# Mutating a minibinder against a bacterial FAS1 domain-containing protein

The target is a bacterial FAS1 domain-containing protein.

Target sequence: MFKTTFAGAAIALALATPALSNGTDDKTIVDIAAEDGRFTTLVAAVSAAGLADTLSGDGPFTVFAPTDDAFAALPEGTVEGLLNDIPTLTSILTYHVVPGAVMSGDLSDGMMPETVNGQTVTIGVDGGVTVNDATVIIADIEASNGVIHVIDSVILPE

Starting binder sequence: FKEIEELIKKIKEILNSPDAKEKLEELKSLARKLFSILLREERENKGNEEAERQLKIYFMIFIVLNPKVLKVEKEVEEEEENQ

Structure prediction before any mutation:
Amino acid sequence: MFKTTFAGAAIALALATPALSNGTDDKTIVDIAAEDGRFTTLVAAVSAAGLADTLSGDGPFTVFAPTDDAFAALPEGTVEGLLNDIPTLTSILTYHVVPGAVMSGDLSDGMMPETVNGQTVTIGVDGGVTVNDATVIIADIEASNGVIHVIDSVILPE
Amino acid sequence: FKEIEELIKKIKEILNSPDAKEKLEELKSLARKLFSILLREERENKGNEEAERQLKIYFMIFIVLNPKVLKVEKEVEEEEENQ
Repeated sequence: MFKTTFAGAAIALALATPALSNGTDDKTIVDIAAEDGRFTTLVAAVSAAGLADTLSGDGPFTVFAPTDDAFAALPEGTVEGLLNDIPTLTSILTYHVVPGAVMSGDLSDGMMPETVNGQTVTIGVDGGVTVNDATVIIADIEASNGVIHVIDSVILPE
Repeated sequence: FKEIEELIKKIKEILNSPDAKEKLEELKSLARKLFSILLREERENKGNEEAERQLKIYFMIFIVLNPKVLKVEKEVEEEEENQ
């Protein structure tokens, strides 16, 4: 009700200008993450879970992308354990994905967007952008099918 | 997928050796090549369910190996900073 404004639509109109959208290299979220070199664990996990085609689809998607350092900060054996539990791995990966193209300017403090996983994340916008306990260190990386926000730690659903 | 298996074997051999830190640049190069080849094969085998299932296994192996490569790199960087 109080969030019935179409501010997101206005931003989408700016992003939808055809001349700007026809840039070369129609790179999806997965393409950008794969080419960057900082997200090799995320990309490999997406591929291992069978989500690469989904996240290369039309979207739009917003992905909170943990860096390789963020994955390395997990306790030793955590990621290896998830490889023996693909449903849980999938649940965690889809928790990093929000439907829609959500730019940092669209975020409000305390906002709780629903992820593809079905659970919500909590957005903090007080001196910087956070998603649950993770800090967004690079925001608003635009892809052909959505937006990437780089986070410094892996977020886990309940 | 023979090349993927050879790269995995070589990376494991270096990681288990006492001279992994001395071979860090080779280790990094092999890991990057493995990742690049896995992505290429995923794209080229799109729609081939048998190949896609095998590639998922190789991606899982990469997820186990690559953090170990990063750990060796961090250890080398800490040693260089202490000199």

All structures and binding outcomes here are computational estimates, and none has been measured.

## The helical face and the neighboring loop

The first variant carries I63Y. In the starting design, which serves as the baseline, Ile63 on binder helix 3 packs against target Ala44, Ala45, Val79 and Leu83. Compared with the baseline, the variant shows a large loss of predicted affinity. No reliable bound pose emerges, probably because a tyrosine ring is too bulky for this nonpolar pocket.

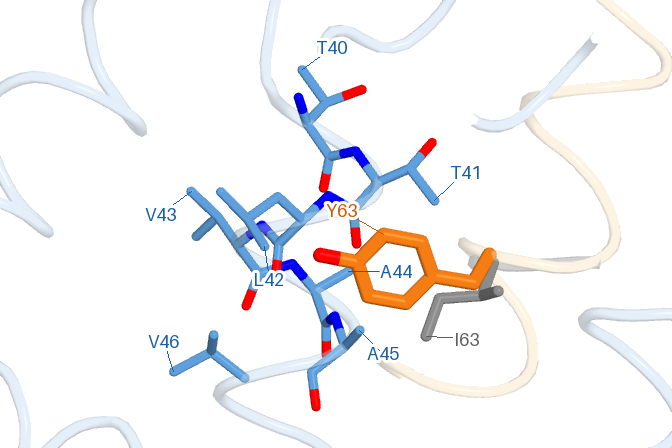
I63Y overlaid on the baseline pose, with the old side chain gray, the new one orange and target residues Thr40 through Val46 blue. Dashes in these pictures mark polar contacts in a single prediction; only those that persist from model to model count as bonds in the text.

K46H changes a binder loop lysine that forms a salt bridge with target Asp53. Its predicted effect on binding is neutral, and Lys46 stays. Histidine makes a hydrogen bond to the same aspartate, so one polar interaction seems to stand in for another.

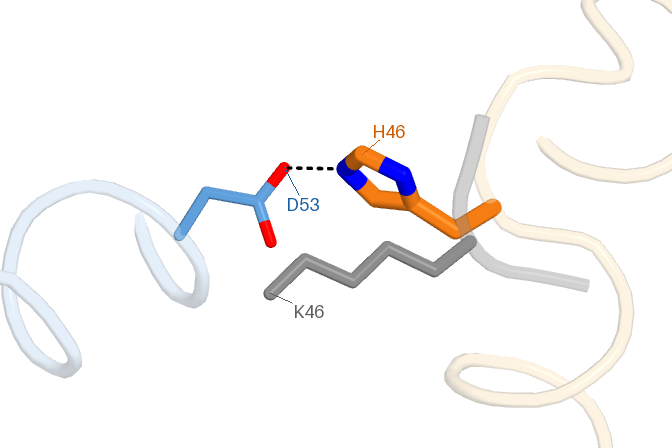
K46H beside target Asp53.

E42M+K56L+F59W alters two binder helices. Glu42 on helix 2 hydrogen-bonds to target Ser47, while on helix 3 Lys56 rests on target Ala48 and Phe59 covers target Ala44, Ser47 and Ala48. With these mutations in place, modelled binding is weaker than for the baseline. The binder's placement becomes uncertain. Methionine is a poor substitute for a hydrogen-bonding carboxylate and tryptophan adds bulk, but the effects cannot be separated.

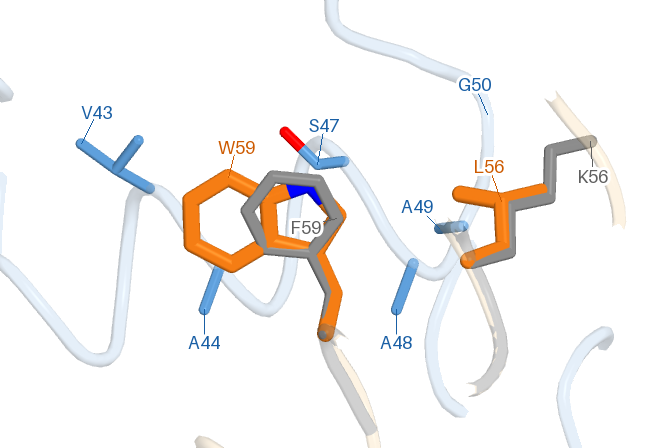
F59W and K56L overlaid on the baseline pose, near target Ala44, Ser47 and Ala48.

F59M changes only the binder ring that lies across target Ala44, Ser47 and Ala48. The prediction makes this binder inferior to the baseline, with no well-defined complex. Alanines offer a low, nonpolar surface, which a flat ring may cover better than a flexible chain.

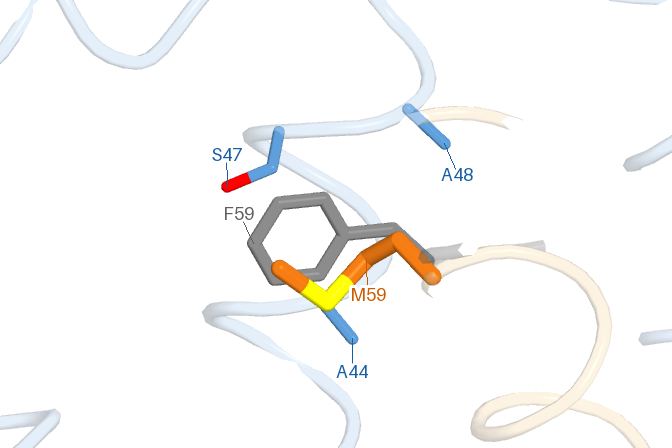
F59M with target Ala44, Ser47 and Ala48.

## Around the nonpolar patch

F35S replaces a phenylalanine on binder helix 2 that leans on target Thr40 and Val43. In the model, the mutation appears to leave the binder worse at binding. The variant has no dependable pose, and serine is probably too small and polar to cover the methyl groups of those target residues.

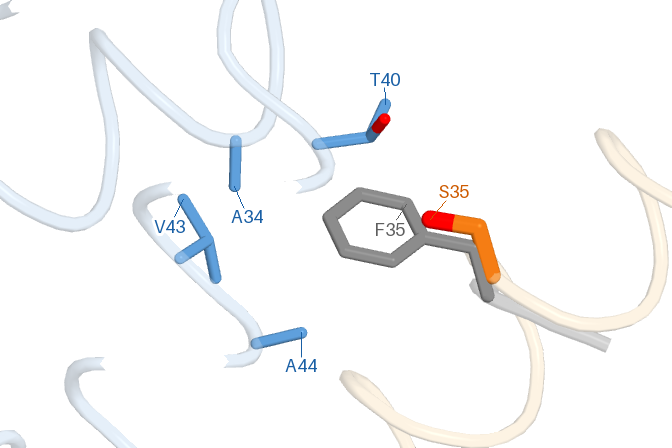
F35S with target Ala34, Thr40, Val43 and Ala44.

M60F acts on binder helix 3, where Met60 touches target Ala48, Leu83 and Ile86. The computed verdict is worse binding than the baseline. The new contacts are unresolved, but since both residues are hydrophobic, the likely difficulty is shape: a rigid ring cannot bend around its neighbors as methionine can.

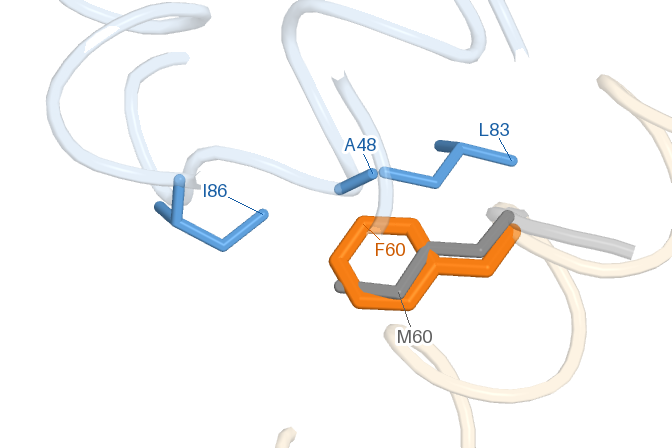
M60F with target Ala48, Leu83 and Ile86.

K56Y puts an aromatic residue in place of binder Lys56, which lies against target Ala48. Relative to the baseline, this variant loses predicted affinity and cannot be placed with confidence. The slender hydrocarbon stem of lysine may fit beside the alanine where a broad ring does not.

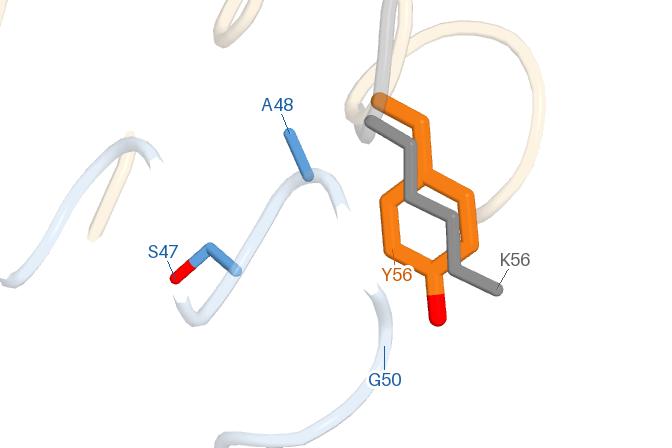
K56Y with target Ser47, Ala48 and Gly50.

V64N exchanges a valine on binder helix 3 that contacts target Glu80 and Leu83. The computed effect on binding is unfavorable, and no trustworthy pose results. An amide next to the leucine would plausibly give up water without gaining a hydrogen bond in return.

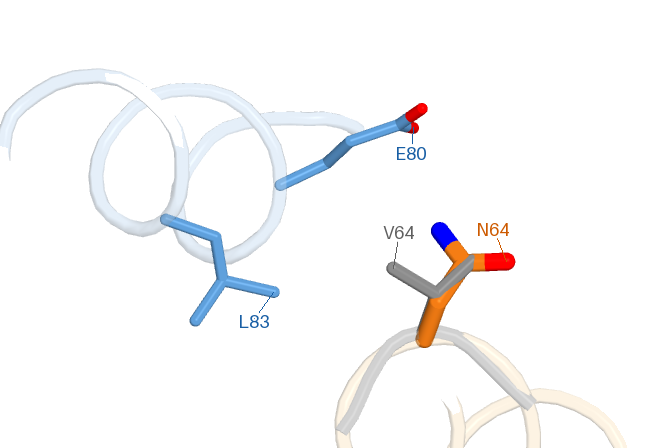
V64N with target Glu80 and Leu83.

M60K returns to binder Met60 and its packing against target Ala48, Leu83 and Ile86. With lysine in place, predicted binding is stronger, and this variant becomes the baseline. Lys60 packs only against target Leu83, so the contacts alone do not explain the gain. Its flexible stem may preserve some packing while its charged tip reaches water.

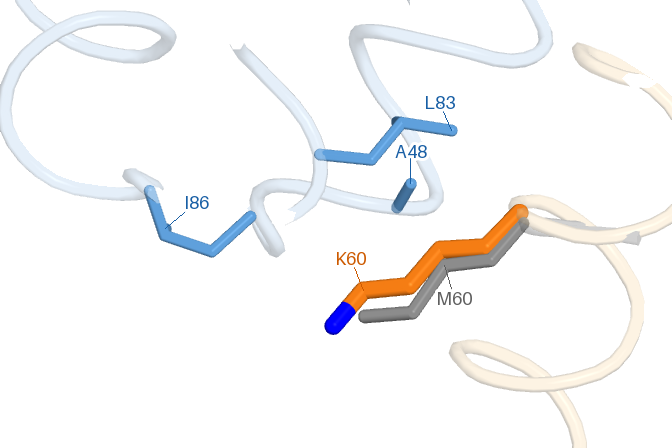
M60K with target Ala48, Leu83 and Ile86, the earlier binder overlaid on the new pose.

K60H replaces that binder lysine where it meets target Leu83. The resulting binder is expected to be far inferior to the baseline, and its bound position is unclear. Together with M60F, this suggests that the site accommodates flexible chains more readily than rings.

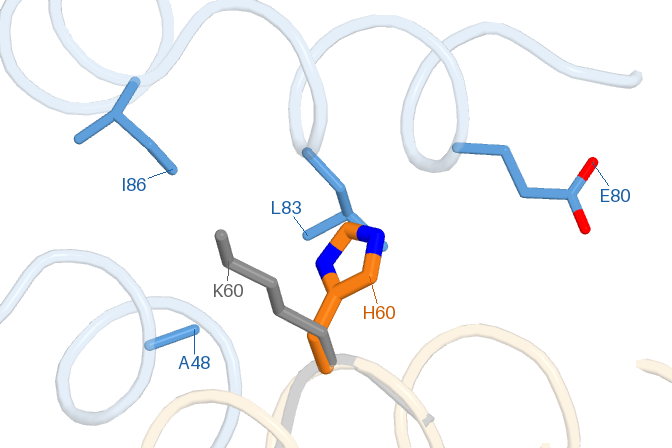
K60H overlaid on the baseline pose, near target Ala48, Glu80, Leu83 and Ile86.

## The alanine-rich center and the binder's outer positions

F59I+F62Q+I63V changes the middle of binder helix 3. All three original residues touch target Ala44. On the target, Phe59 also reaches Ser47 and Ala48, Phe62 reaches Thr40, and Ile63 reaches Ala45 and Leu83. In the model, the combination appears to leave the binder much worse at binding, without a settled pose. Each mutation removes nonpolar surface, which probably loosens the packing, although none can be blamed individually.

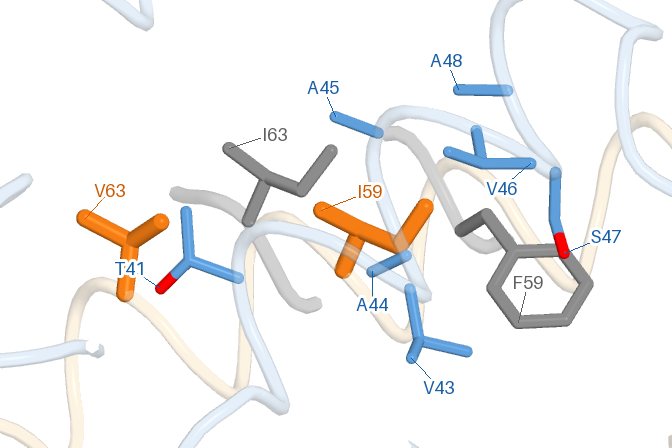
F59I and I63V overlaid on the baseline pose, near target Ala44, Ala45, Ser47 and Ala48.

F59Y adds a hydroxyl to the binder ring over target Ala44, Ser47 and Ala48. The prediction is far worse binding than the baseline, and it yields no credible complex. The hydroxyl may lack room or a hydrogen-bonding partner. Read alongside F59M, the result suggests a need for a side chain that is both flat and nonpolar.

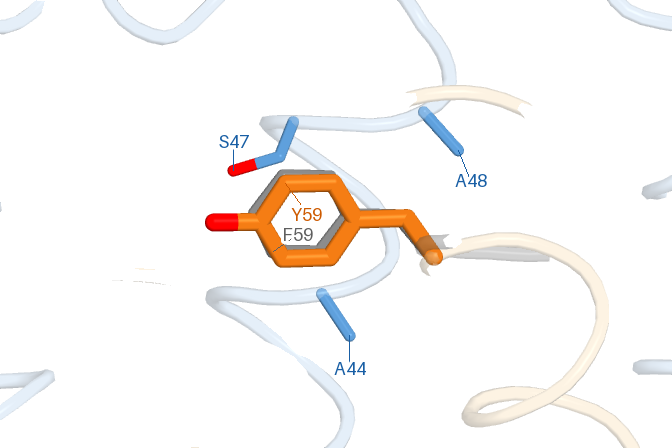
F59Y with target Ala44, Ser47 and Ala48.

In K28R+F35Y+E81K, binder Lys28 on helix 2 and Glu81 on helix 3 start with no consistent target contact, whereas Phe35 now sits against target Ala34, Thr40 and Val43. Against the baseline, the variant shows a steep drop in computed affinity. Its pose is uncertain. The hydroxyl at position 35 is a natural suspect, but the other mutations, including the charge reversal, could contribute.

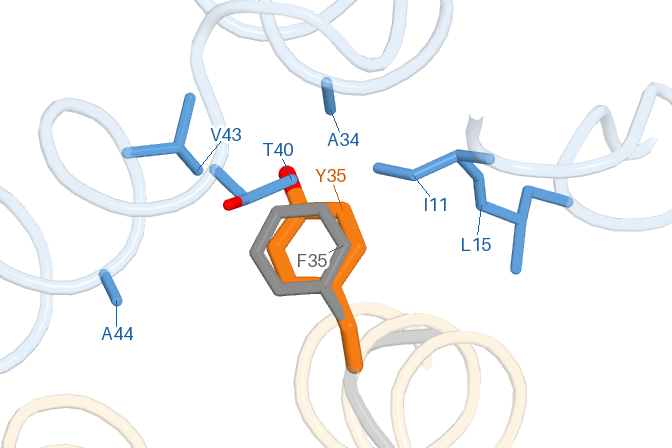
F35Y overlaid on the baseline pose, with target residues including Ala34, Thr40 and Val43.

E73Y replaces a glutamate on binder helix 3 that has no lasting contact with the target. Its predicted effect on binding is strongly unfavorable. No reliable pose is found, and the baseline contacts offer no explanation.

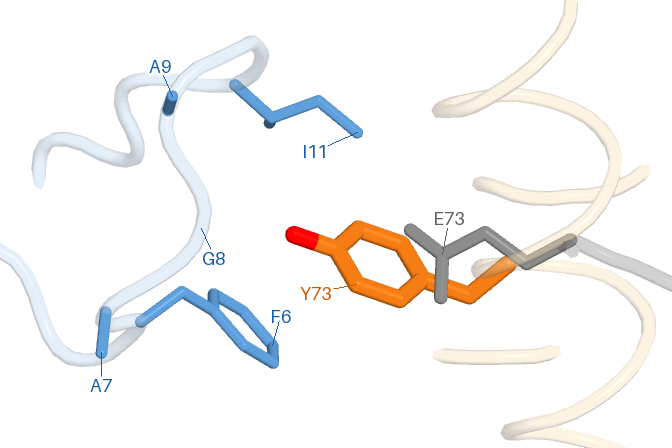
E73Y with target Phe6, Ala7, Gly8, Ala9 and Ile11.

E42D shortens the side chain on binder helix 2 that hydrogen-bonds to target Ser47. With aspartate in place, modelled binding is far weaker than for the baseline, and the complex is poorly defined. Because the charge is unchanged, reach is the likely issue: a carboxylate held one methylene closer to the backbone may miss the serine.

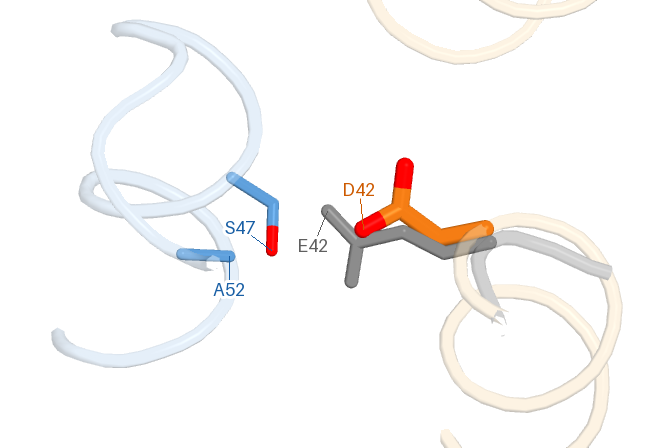
E42D with target Ser47 and Ala52.

## Helix 3 and the surface around target Asp68

P67L replaces a proline within binder helix 3 that makes no persistent target contact. The prediction makes this binder far superior, and it becomes the baseline, carrying M60K+P67L. Leu67 packs against target Ala72 and Val79. Elsewhere, binder Lys74 gains a salt bridge to target Asp69, and binder Val64 loses contact with target Glu80. Leucine probably helps both by covering more nonpolar surface and by restoring the backbone amide hydrogen that proline cannot offer a helix.

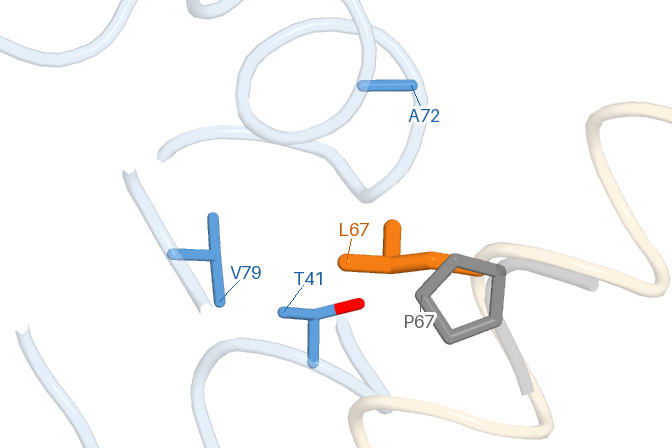
P67L with target Thr41, Ala72 and Val79.

K56R+F62Y+L70M runs along binder helix 3, where Lys56 touches target Ala48, Phe62 touches target Thr40 and Ala44, and Leu70 touches target Asp68. In the model, the set appears to leave the binder better at binding, and all three mutations join the baseline. Each new residue keeps its predecessor's contacts, while Tyr62 adds a hydrogen bond to target Thr40 and Met70 extends to target Asp69. Binder Asn66 loses its hydrogen bond to that threonine, and binder Lys74 loses its salt bridge to that aspartate. The new interactions may outweigh the lost ones, but no single mutation can take the credit.

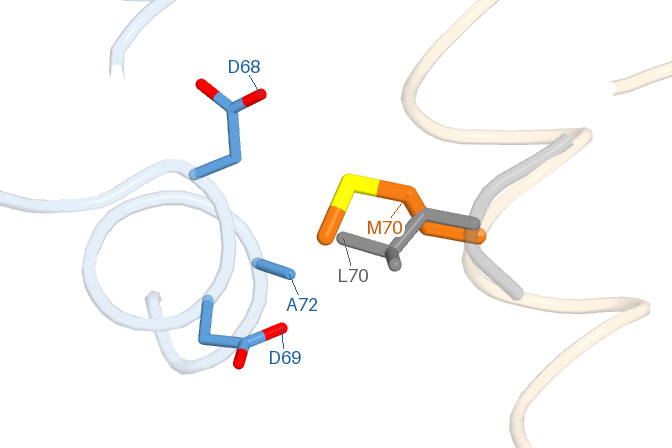
L70M with target Asp68, Asp69 and Ala72.

N66K changes binder Asn66, which now only grazes target Thr40, Thr41 and Asp68. The computed verdict is essentially no difference in binding, so Asn66 stays. Lys66 packs against target Asp68 and forms a salt bridge with it. The cost of ordering the lysine and partly stripping water from both charges may cancel the attraction.

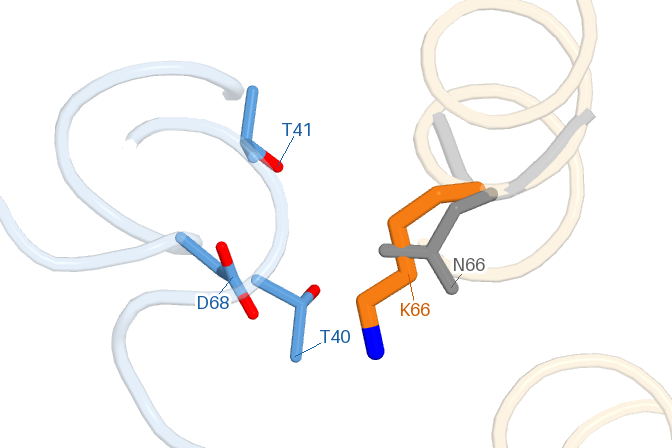
N66K with target Thr40, Thr41 and Asp68.

## The whole interface

The best design carries K56R+M60K+F62Y+P67L+L70M and is predicted to bind far better than the starting binder, with a confidently modelled interface.

Final binder sequence: FKEIEELIKKIKEILNSPDAKEKLEELKSLARKLFSILLREERENKGNEEAERQLRIYFKIYIVLNLKVMKVEKEVEEEEENQ

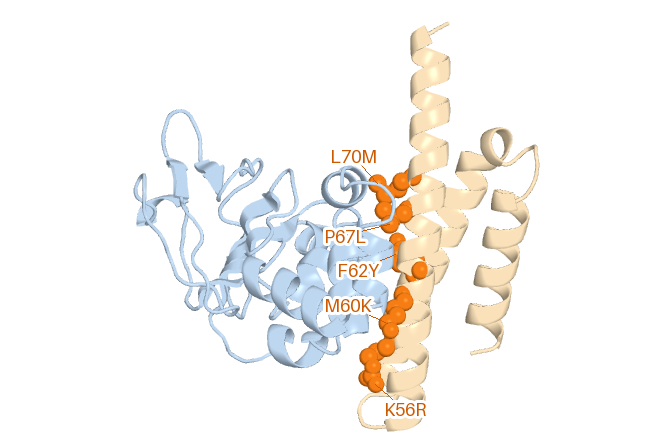
The final complex, with the target pale blue, the binder pale orange and the side chains that differ from the start as orange spheres.

The predictions favor closely fitted nonpolar side chains over the target's alanine-rich helical surface. Binder Phe59 supplies a flat ring over target Ala44, Ser47 and Ala48, and Ile63 supplies a branched aliphatic chain against target Ala44, Ala45 and Leu83. Binder Phe35 covers target Ala34, Thr40 and Val43. A helix-compatible leucine at binder position 67, the mutation with the largest predicted gain, extends the packing to target Ala72 and Val79.

Beside this core, the predictions favor long, flexible binder residues: lysine or arginine at position 56, and lysine at position 60, which in the final complex touches target Leu83 and Ile86. Binder Tyr62 and Met70 are supported only as part of a set with Arg56. Polar links join binder Glu42 to target Ser47, binder Tyr62 to target Thr40, binder Lys71 to target Glu76, and binder Lys46 to target Asp53, where histidine serves about as well.

On the binder, the predictions argue against rings at positions 56, 60 and 63, methionine or tyrosine at 59, small polar residues at 35 and 64, a shorter acid at 42, proline at 67 and, for unclear reasons, tyrosine at 73.